# Mutating an antibody Fv against the BAZ1A bromodomain

The target was the bromodomain of human BAZ1A, a chromatin-remodeling subunit also called ACF1.

Target sequence: GGVHELSAFEQLVVELVRHDDSWPFLKLVSKIQVPDYYDIIKKPIALNIIREKVNKCEYKLASEFIDDIELMFSNCFEYNPRNTSEAKAGTRLQAFFHIQAQKL

Starting Fv: VH: QVQLVESGGGVVQPGRSLRLSCAASGFTFSSYAMHWVRQAPGKGLEWVAVISYEGSDKYSVDSVKGRFTISRDNSKNTLFLQMNSLRAEDTAVYYCARIPYWSRGTYFDPWGQGTTVTVSS VL: QSVLTQPPSVSAAPGQKVTISCSGSSSNIGNEYVSWYQQLPGTAPKLLIYENNKRPSGIPDRFSGSKSGTSTTLGITGLQTGDEADYYCATWDDSLSGYVFGGGTKLTVL

The two are predicted to dock like this:
Amino acid sequence: GGVHELSAFEQLVVELVRHDDSWPFLKLVSKIQVPDYYDIIKKPIALNIIREKVNKCEYKLASEFIDDIELMFSNCFEYNPRNTSEAKAGTRLQAFFHIQAQKL
Amino acid sequence: QVQLVESGGGVVQPGRSLRLSCAASGFTFSSYAMHWVRQAPGKGLEWVAVISYEGSDKYSVDSVKGRFTISRDNSKNTLFLQMNSLRAEDTAVYYCARIPYWSRGTYFDPWGQGTTVTVSS
Amino acid sequence: QSVLTQPPSVSAAPGQKVTISCSGSSSNIGNEYVSWYQQLPGTAPKLLIYENNKRPSGIPDRFSGSKSGTSTTLGITGLQTGDEADYYCATWDDSLSGYVFGGGTKLTVL
């Protein structure tokens, strides 16, 4: 992407971060807080990392950006049972993301 | 009927060692990270250490690092705290506690009844 | 000095309402779920509130929790003499990479 596309990625990430259900996704999960997380999740990713990749122009295609966001949700659903607050937040934020991503 | 029962507390002189045990029952012990939390007389609660469900990852607060070692034996459903080079400020009731198996481990449930460690001359 | 600040004591008459505050920062309460614990005299802590405002099974609805910004509040209505206890807030602190507890609040029911 060009400058216009990178601005769109930044705007989308800002909207995700501002969403009430972003709290499980803001930073990488702490191994001290959740000691077994990295035994299960091998490709960790979070909104702060994605935002940094946008700022460093590391996404060449919109599909690469979308793939990182979808990986973030996939990790949440893989680690967390359906009935947890984390999984419910992930479901709602992912739905919001799908709506916002139509603008790309 | 989830239950945690601590033992191994006692009165010891500064510089000595104690080993605490926590017997677990009523749940699949090997599926949970386990914690130690302590409470000095008349004081509040202080988190001490955590061990991962399989026992390979261990973390403790700076004040006990190098002196206390958390460990577990999943075949015996038992959590341990090896306390070396004990100091007067380690005097406390020691509780073992579980965080339910969710991302972000946000609360302790259940707690054991505690075992008392007194470090004095 | 506790990372989370609670009043040292509160009191109220049976049947009344009391609130217990707990103040933190963006490294803890601001971005993490809060839990509350009741410690009756001579006993171990017991979970009272989790995920800011949820009650585990067996905790009556006269106990409530709320969170706003970097502060959280435990509410207790219909006070009973059996509620006389120490109450602790707790959360994860990202900057310390550890769990932190408030200093505790002693509730006296007069």

The site comprised a loop stretch from W23 to D36, helical D39 and I40, and a patch from Y79 to E86. Numbering is sequential along each chain, and residues without a heavy-chain or light-chain label belong to the target. All structures and changes in binding came from computation, not experiment.

## Heavy-chain W102Y, R104M

The first mutant changed heavy-chain W to Y at position 102 and R to M at 104. The tryptophan had rested against P81 and T84, while the arginine touched E86 and hydrogen-bonded to the P24 backbone.

It ranked slightly higher and was carried forward. Tyrosine kept the P81 contact, and methionine settled against V29, Y37, Y79 and E86. Those largely hydrophobic surroundings may have suited methionine, though neither mutation was tested alone.

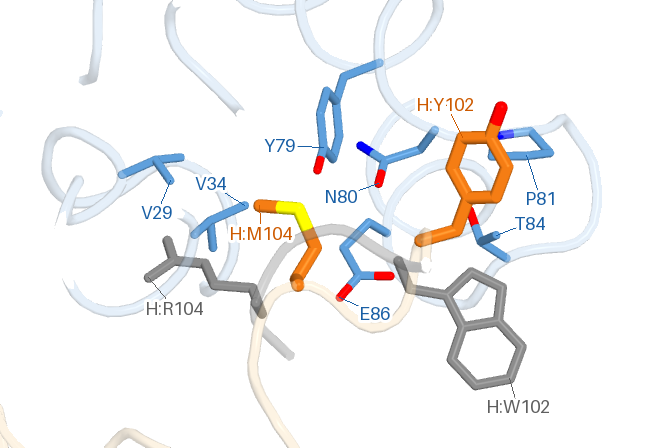
Heavy-chain W102Y and R104M near V29, Y79, P81 and E86, with old side chains gray, new ones orange and target residues blue. Here and below, any dashes link polar atoms that lie close in one sampled model; the text follows the consensus of the predictions, so the two can differ.

## Heavy-chain M104R; light-chain N31Y

Heavy-chain M to R at position 104 removed that methionine, alongside light-chain N to Y at 31, which had no stable contact.

Predicted affinity was lower. Tyrosine reached L26, but arginine only grazed the target, so lost packing may have outweighed the gain.

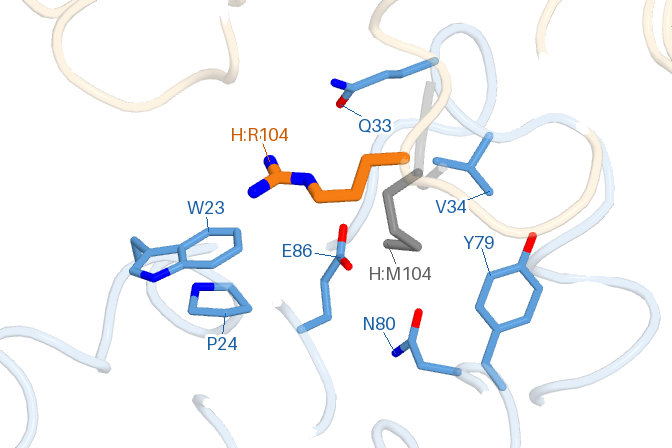
Heavy-chain M104R with W23, P24, Q33 and E86.

## Heavy-chain Y101S, M104R, G105A

Heavy-chain M to R at position 104 came with Y to S at 101 and G to A at 105. The tyrosine had brushed Y79, and the glycine backbone bonded to Q33.

The set was predicted to be tolerated, without gain, and was not kept. Arginine now lay against W23, P24 and E86 and bonded to the K27 backbone, perhaps compensating for the methionine.

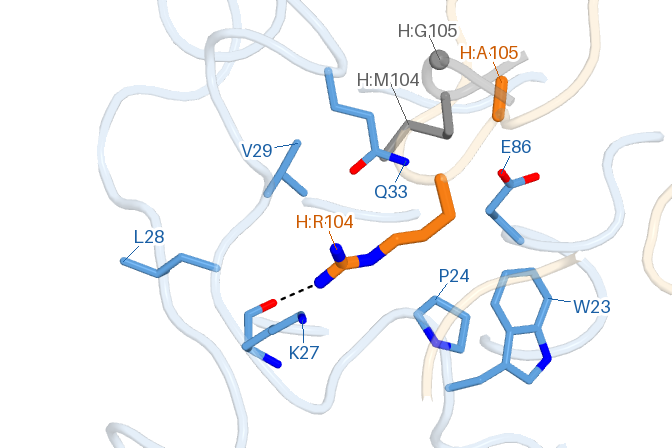
Heavy-chain M104R and G105A with W23, K27, Q33 and E86.

## Heavy-chain S56K, M104R; light-chain Y33F, S97D

This mutant combined heavy-chain S to K at position 56 and M to R at 104 with light-chain Y to F at 33 and S to D at 97. Besides the methionine's contacts, the tyrosine had met W23 and the light-chain serine had skimmed I32.

The calculation favored it, making it the best design so far. Aspartate hydrogen-bonded to S30 and lay against I32, phenylalanine met W23 and S85, and arginine bonded to P24, Q33 and E86. Lysine found no partner. The added hydrogen bonds plausibly helped.

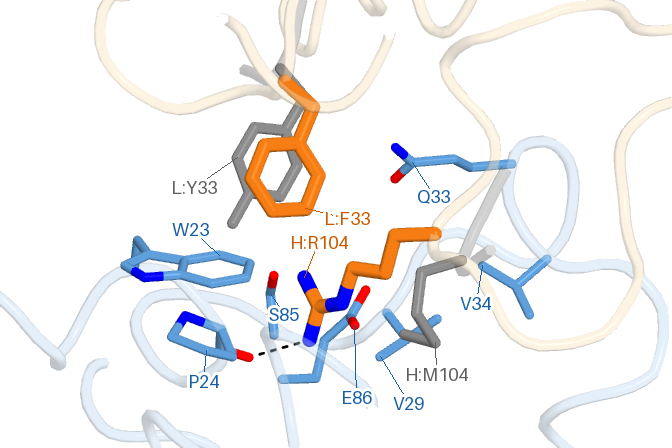
Heavy-chain M104R and light-chain Y33F with W23, P24, S85 and E86.

## Heavy-chain K56R; light-chain F33Y, D97S

Heavy-chain K to R at position 56, a noncontacting spot, accompanied light-chain F to Y at 33, beside W23 and S85, and D to S at 97, beside S30 and I32.

This ranked lower. Arginine gained a salt bridge to D39 and tyrosine a hydrogen bond to S85, but serine lost the S30 bond and most I32 contact, possibly the greater cost.

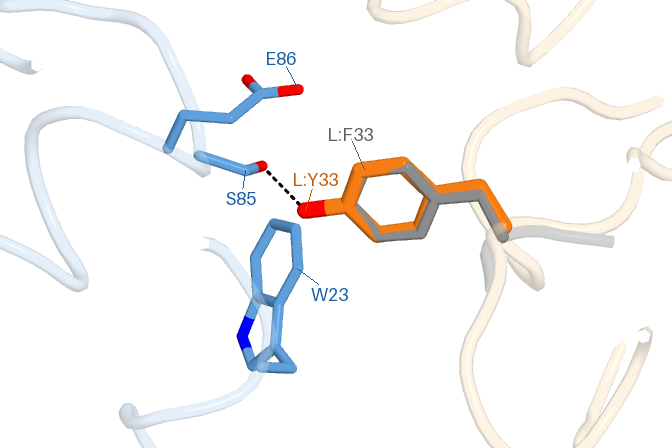
Light-chain F33Y with W23, S85 and E86.

## Heavy-chain K56S; light-chain F33W, D97S

The same three residues changed differently: heavy-chain K to S at position 56, and light-chain F to W at 33 and D to S at 97.

The combination was predicted to be harmful. Tryptophan added E86 contact, but the S30 bond disappeared again. That shared loss suggests the aspartate mattered, without proving it.

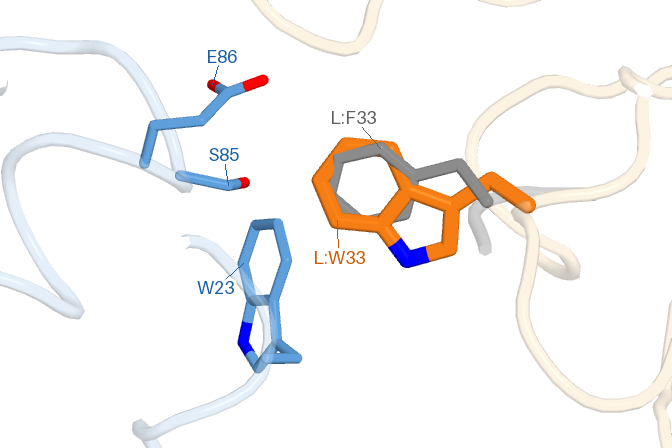
Light-chain F33W with W23, S85 and E86.

## Heavy-chain Y59V, R104L; light-chain N31I, K54H, D97N

Heavy-chain Y to V at position 59 and R to L at 104 replaced residues contacting I32, P24, Q33 and E86. Light-chain N to I at 31, K to H at 54 and D to N at 97 replaced a faint L26 contact and the hydrogen-bond partners of S85 and S30.

Predicted affinity was far lower. The complex could not be modelled reliably, so contacts cannot explain why.

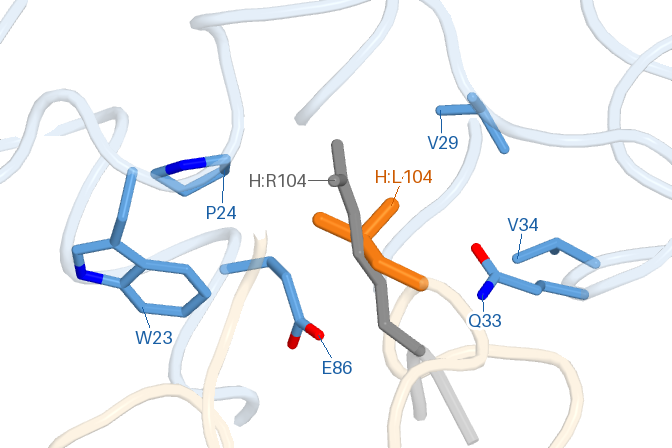
Heavy-chain R104L with P24, Q33 and E86.

## Heavy-chain E54S, I99T, Y101S, G105A; light-chain G98A

The heavy-chain mutations were E to S at position 54, I to T at 99, Y to S at 101 and G to A at 105, joined by light-chain G to A at 98. The glutamate had sat near D39; the others touched little or nothing.

The set was predicted to be slightly advantageous and was kept. Heavy-chain S101 made a backbone hydrogen bond to Y79, and removing the glutamate probably eased repulsion from acidic D39.

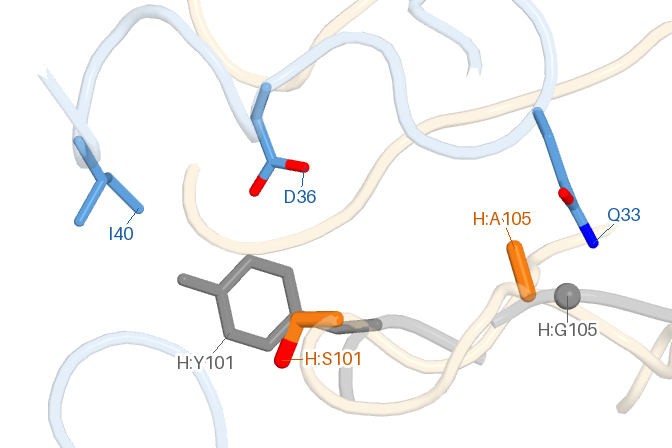
Heavy-chain Y101S and G105A with Q33, D36 and I40.

## Heavy-chain H35Y, T99K

Heavy-chain H to Y at position 35 and T to K at 99 enlarged two residues without stable contacts.

The calculation disfavored the pair. Both merely grazed Q33, and despite new bonds to D36 and D39, other residues lost packing against P35, S85 and E86. The extra bulk may have shifted the fit.

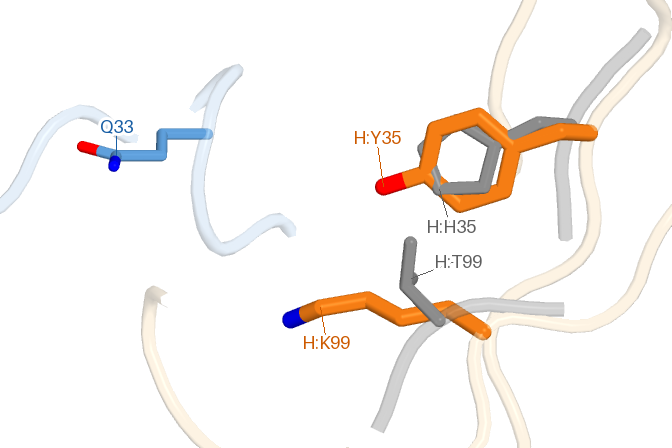
Heavy-chain H35Y and T99K with Q33.

## Heavy-chain A33Y; light-chain D97F

Heavy-chain A to Y at position 33 replaced a slight P35 contact, while light-chain D to F at 97 replaced the partner of S30 and I32.

This was predicted to be damaging. Tyrosine covered V34, P35 and D36 and bonded to D36 and Y79. Phenylalanine retained I32 but had no polar group for S30, which may have cost more than the tyrosine offered.

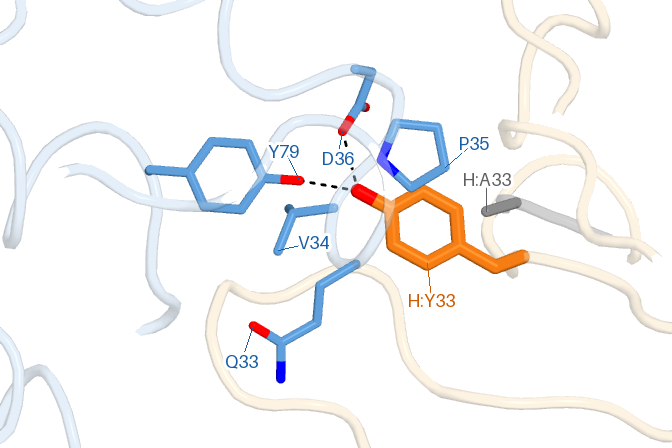
Heavy-chain A33Y with V34, P35, D36 and Y79.

## Heavy-chain S54N, Y102N

Next came heavy-chain S to N at position 54, loosely beside D39, and Y to N at 102, which had leaned on P81.

The mutant ranked lower. Both asparagines made only glancing contacts, and P35 packing elsewhere diminished. Losing the aromatic surface was a plausible cause.

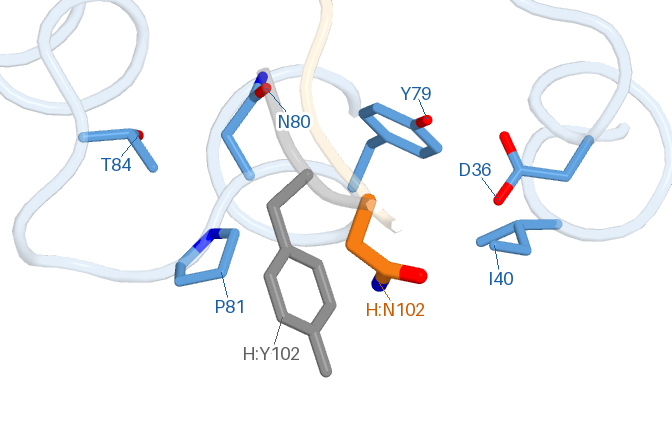
Heavy-chain Y102N with Y79, N80 and P81.

## Heavy-chain D57E, T99K

This mutant paired heavy-chain D to E at position 57 with T to K at 99. The aspartate had formed a salt bridge with K31 near D39; the threonine had no regular partner.

Predicted affinity was slightly higher, and both were carried forward. The salt bridge vanished, but lysine bonded to the Q33 backbone and its loop gained packing against Y37, Y79 and T84. The same lysine had lacked that bond alongside heavy-chain Y35, suggesting its usefulness depended on its neighbors.

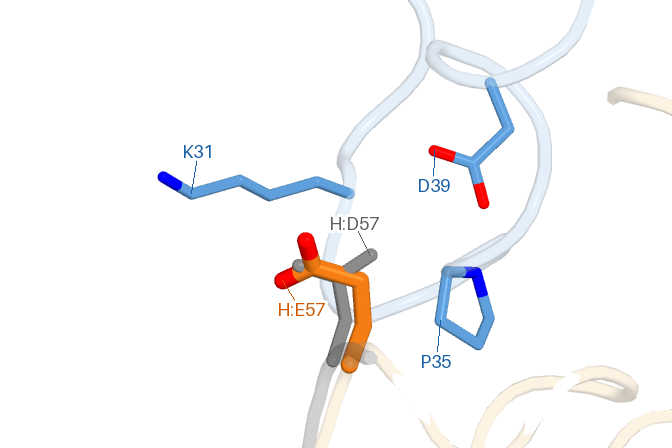
Heavy-chain D57E with K31, P35 and D39.

## Heavy-chain E57D, S103R, R104S; light-chain E32N

Heavy-chain E to D at position 57, S to R at 103 and R to S at 104 came with light-chain E to N at 32. The serine had contacted Y37, Y79 and N80, and the arginine W23, P24, K27, V29 and E86. The glutamates had lain near D39 and Q33, respectively.

Slightly favored by the calculation, this became the best design so far. The relocated arginine bonded to the W23 and P24 backbones, serine bonded to E86, and heavy-chain S101 gained bonds to D36 and Y79. Arginine is a good donor to backbone carbonyls, and this network may have outweighed bonds lost elsewhere to Q33 and S85.

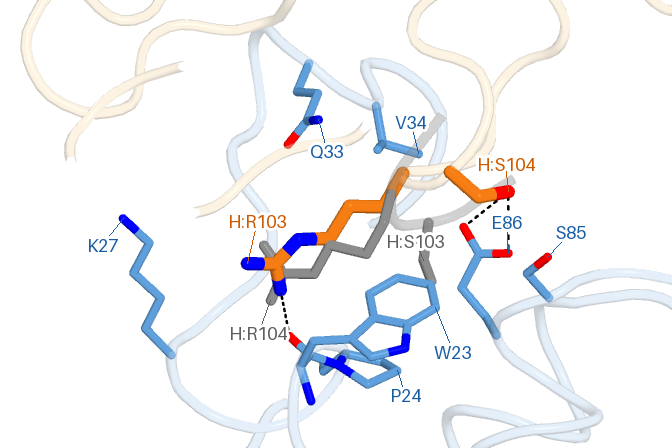
Heavy-chain S103R and R104S with W23, P24, Q33 and E86.

## Heavy-chain R103S, S104R; light-chain S35A

Heavy-chain R to S at position 103 and S to R at 104 reversed the swap beside W23, P24 and E86. Light-chain S to A at 35 changed a noncontacting residue.

The ranking was essentially unchanged, and the mutant was not kept. The pair resumed its earlier contacts, while heavy-chain S101 lost its side-chain bonds. A restored salt bridge from heavy-chain D57 to K31 may have compensated.

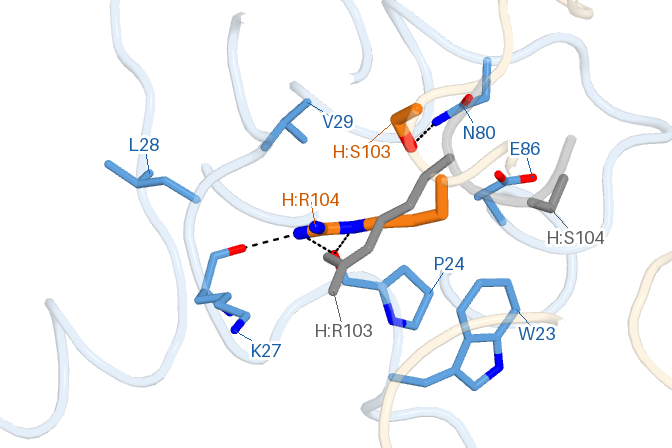
Heavy-chain R103S and S104R with W23, K27, N80 and E86.

## Heavy-chain Y102Q

A lone heavy-chain mutation, Y to Q at position 102, replaced the ring lying against T84 and E86.

It was predicted to be harmful. Glutamine touched the same residues, but hydrogen bonds from heavy-chain Y53 and S101 to D36 were lost. The rigid ring may have helped position them.

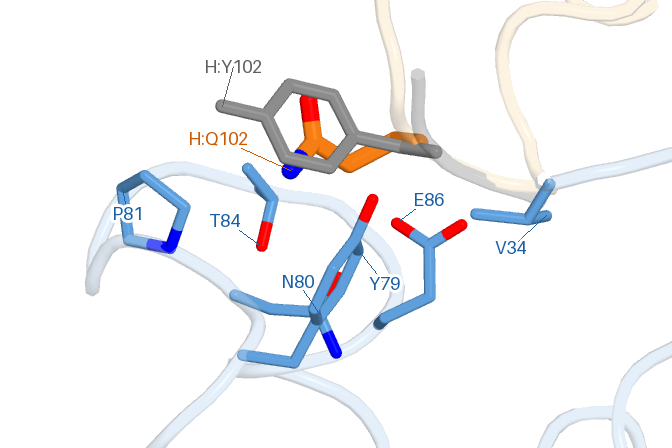
Heavy-chain Y102Q with P81, T84 and E86.

## Heavy-chain R103S, S104R

Heavy-chain R to S at position 103 and S to R at 104 were now tested by themselves, replacing the partners of W23, P24, Q33 and E86.

The pair ranked slightly lower. Serine returned to N80 and arginine to P24 and K27, while heavy-chain S101 again lost its side-chain bonds, perhaps explaining the small difference.

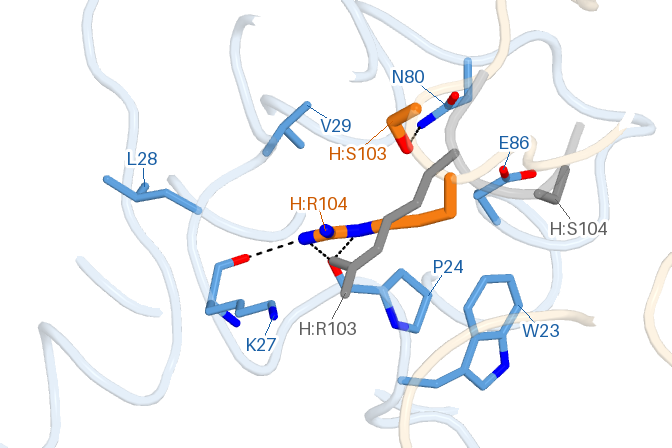
Heavy-chain R103S and S104R with P24, K27, N80 and E86.

## Heavy-chain R103S, S104R; light-chain N32H

The same heavy-chain pair, R to S at position 103 and S to R at 104, accompanied light-chain N to H at 32, which had brushed Q33.

This was predicted to be harmless but no improvement, and was set aside. Histidine also just brushed Q33. The K31 salt bridge reappeared, as in the other neutral reversal, possibly offsetting a small penalty.

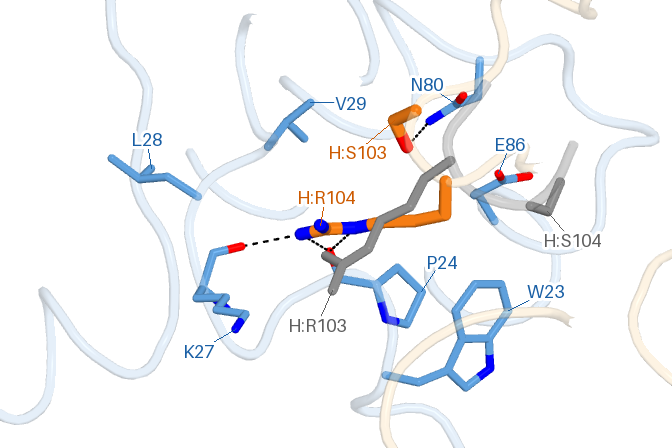
Heavy-chain R103S and S104R with W23, V29, N80 and E86.

## Heavy-chain S104R

Heavy-chain S to R at position 104 placed two arginines side by side. The serine had touched W23 and hydrogen-bonded to E86.

Predicted affinity was much lower, even though the new arginine formed a salt bridge with E86. Heavy-chain Y53 and S101 lost their D36 bonds. Since arginine had been acceptable here next to serine, crowding or repulsion between the two arginines seems likely.

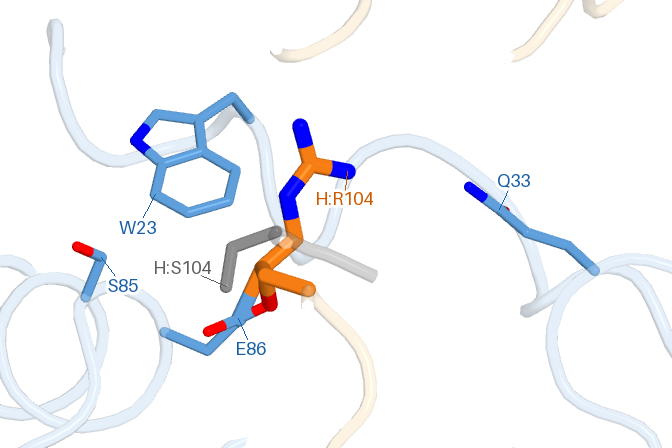
Heavy-chain S104R with W23, Q33, S85 and E86.

## The final design and what the target wants

The overall best was the mutant that moved arginine to heavy-chain position 103. It ranked far higher than the start, with a confidently predicted interface.

Final Fv: VH: QVQLVESGGGVVQPGRSLRLSCAASGFTFSSYAMHWVRQAPGKGLEWVAVISYSGKDKYSVDSVKGRFTISRDNSKNTLFLQMNSLRAEDTAVYYCARKPSYRSATYFDPWGQGTTVTVSS VL: QSVLTQPPSVSAAPGQKVTISCSGSSSNIGNNFVSWYQQLPGTAPKLLIYENNKRPSGIPDRFSGSKSGTSTTLGITGLQTGDEADYYCATWDDSLDAYVFGGGTKLTVL

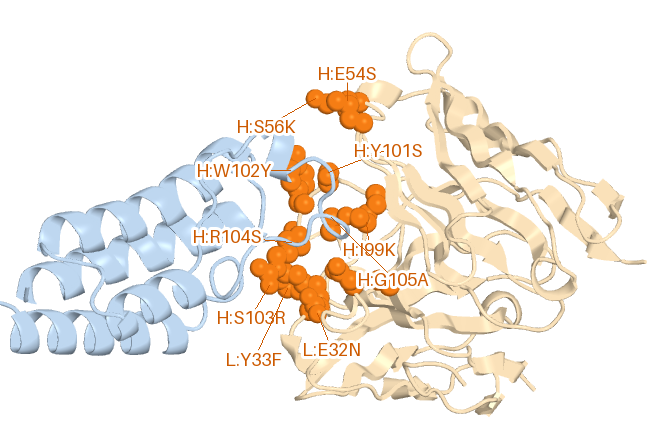
The whole final complex, with the target pale blue, the binder pale orange and side chains differing from the start as orange spheres.

The predictions favored an interface centered on heavy-chain positions 101 to 104: a small hydroxyl at 101 for D36 and Y79, an aromatic ring at 102 against T84 and E86, arginine at 103 for the W23 and P24 backbones, and serine at 104 for E86. Exchanging the last two cost little.

Around that core, the favored designs had light-chain D97 meeting S30 and I32, light-chain F33 against W23 and S85, and a neutral serine at heavy-chain position 54 near D39, although these arrived in groups. Heavy-chain Y59 and light-chain W92 supplied aromatic packing around I32, and light-chain D94 paired with K27.

The predictions argued against arginines at both heavy-chain 103 and 104, against an amide replacing the ring at 102, and, less directly, against removing light-chain D97. A new salt bridge or a larger contact patch was often not enough when existing hydrogen bonds were lost.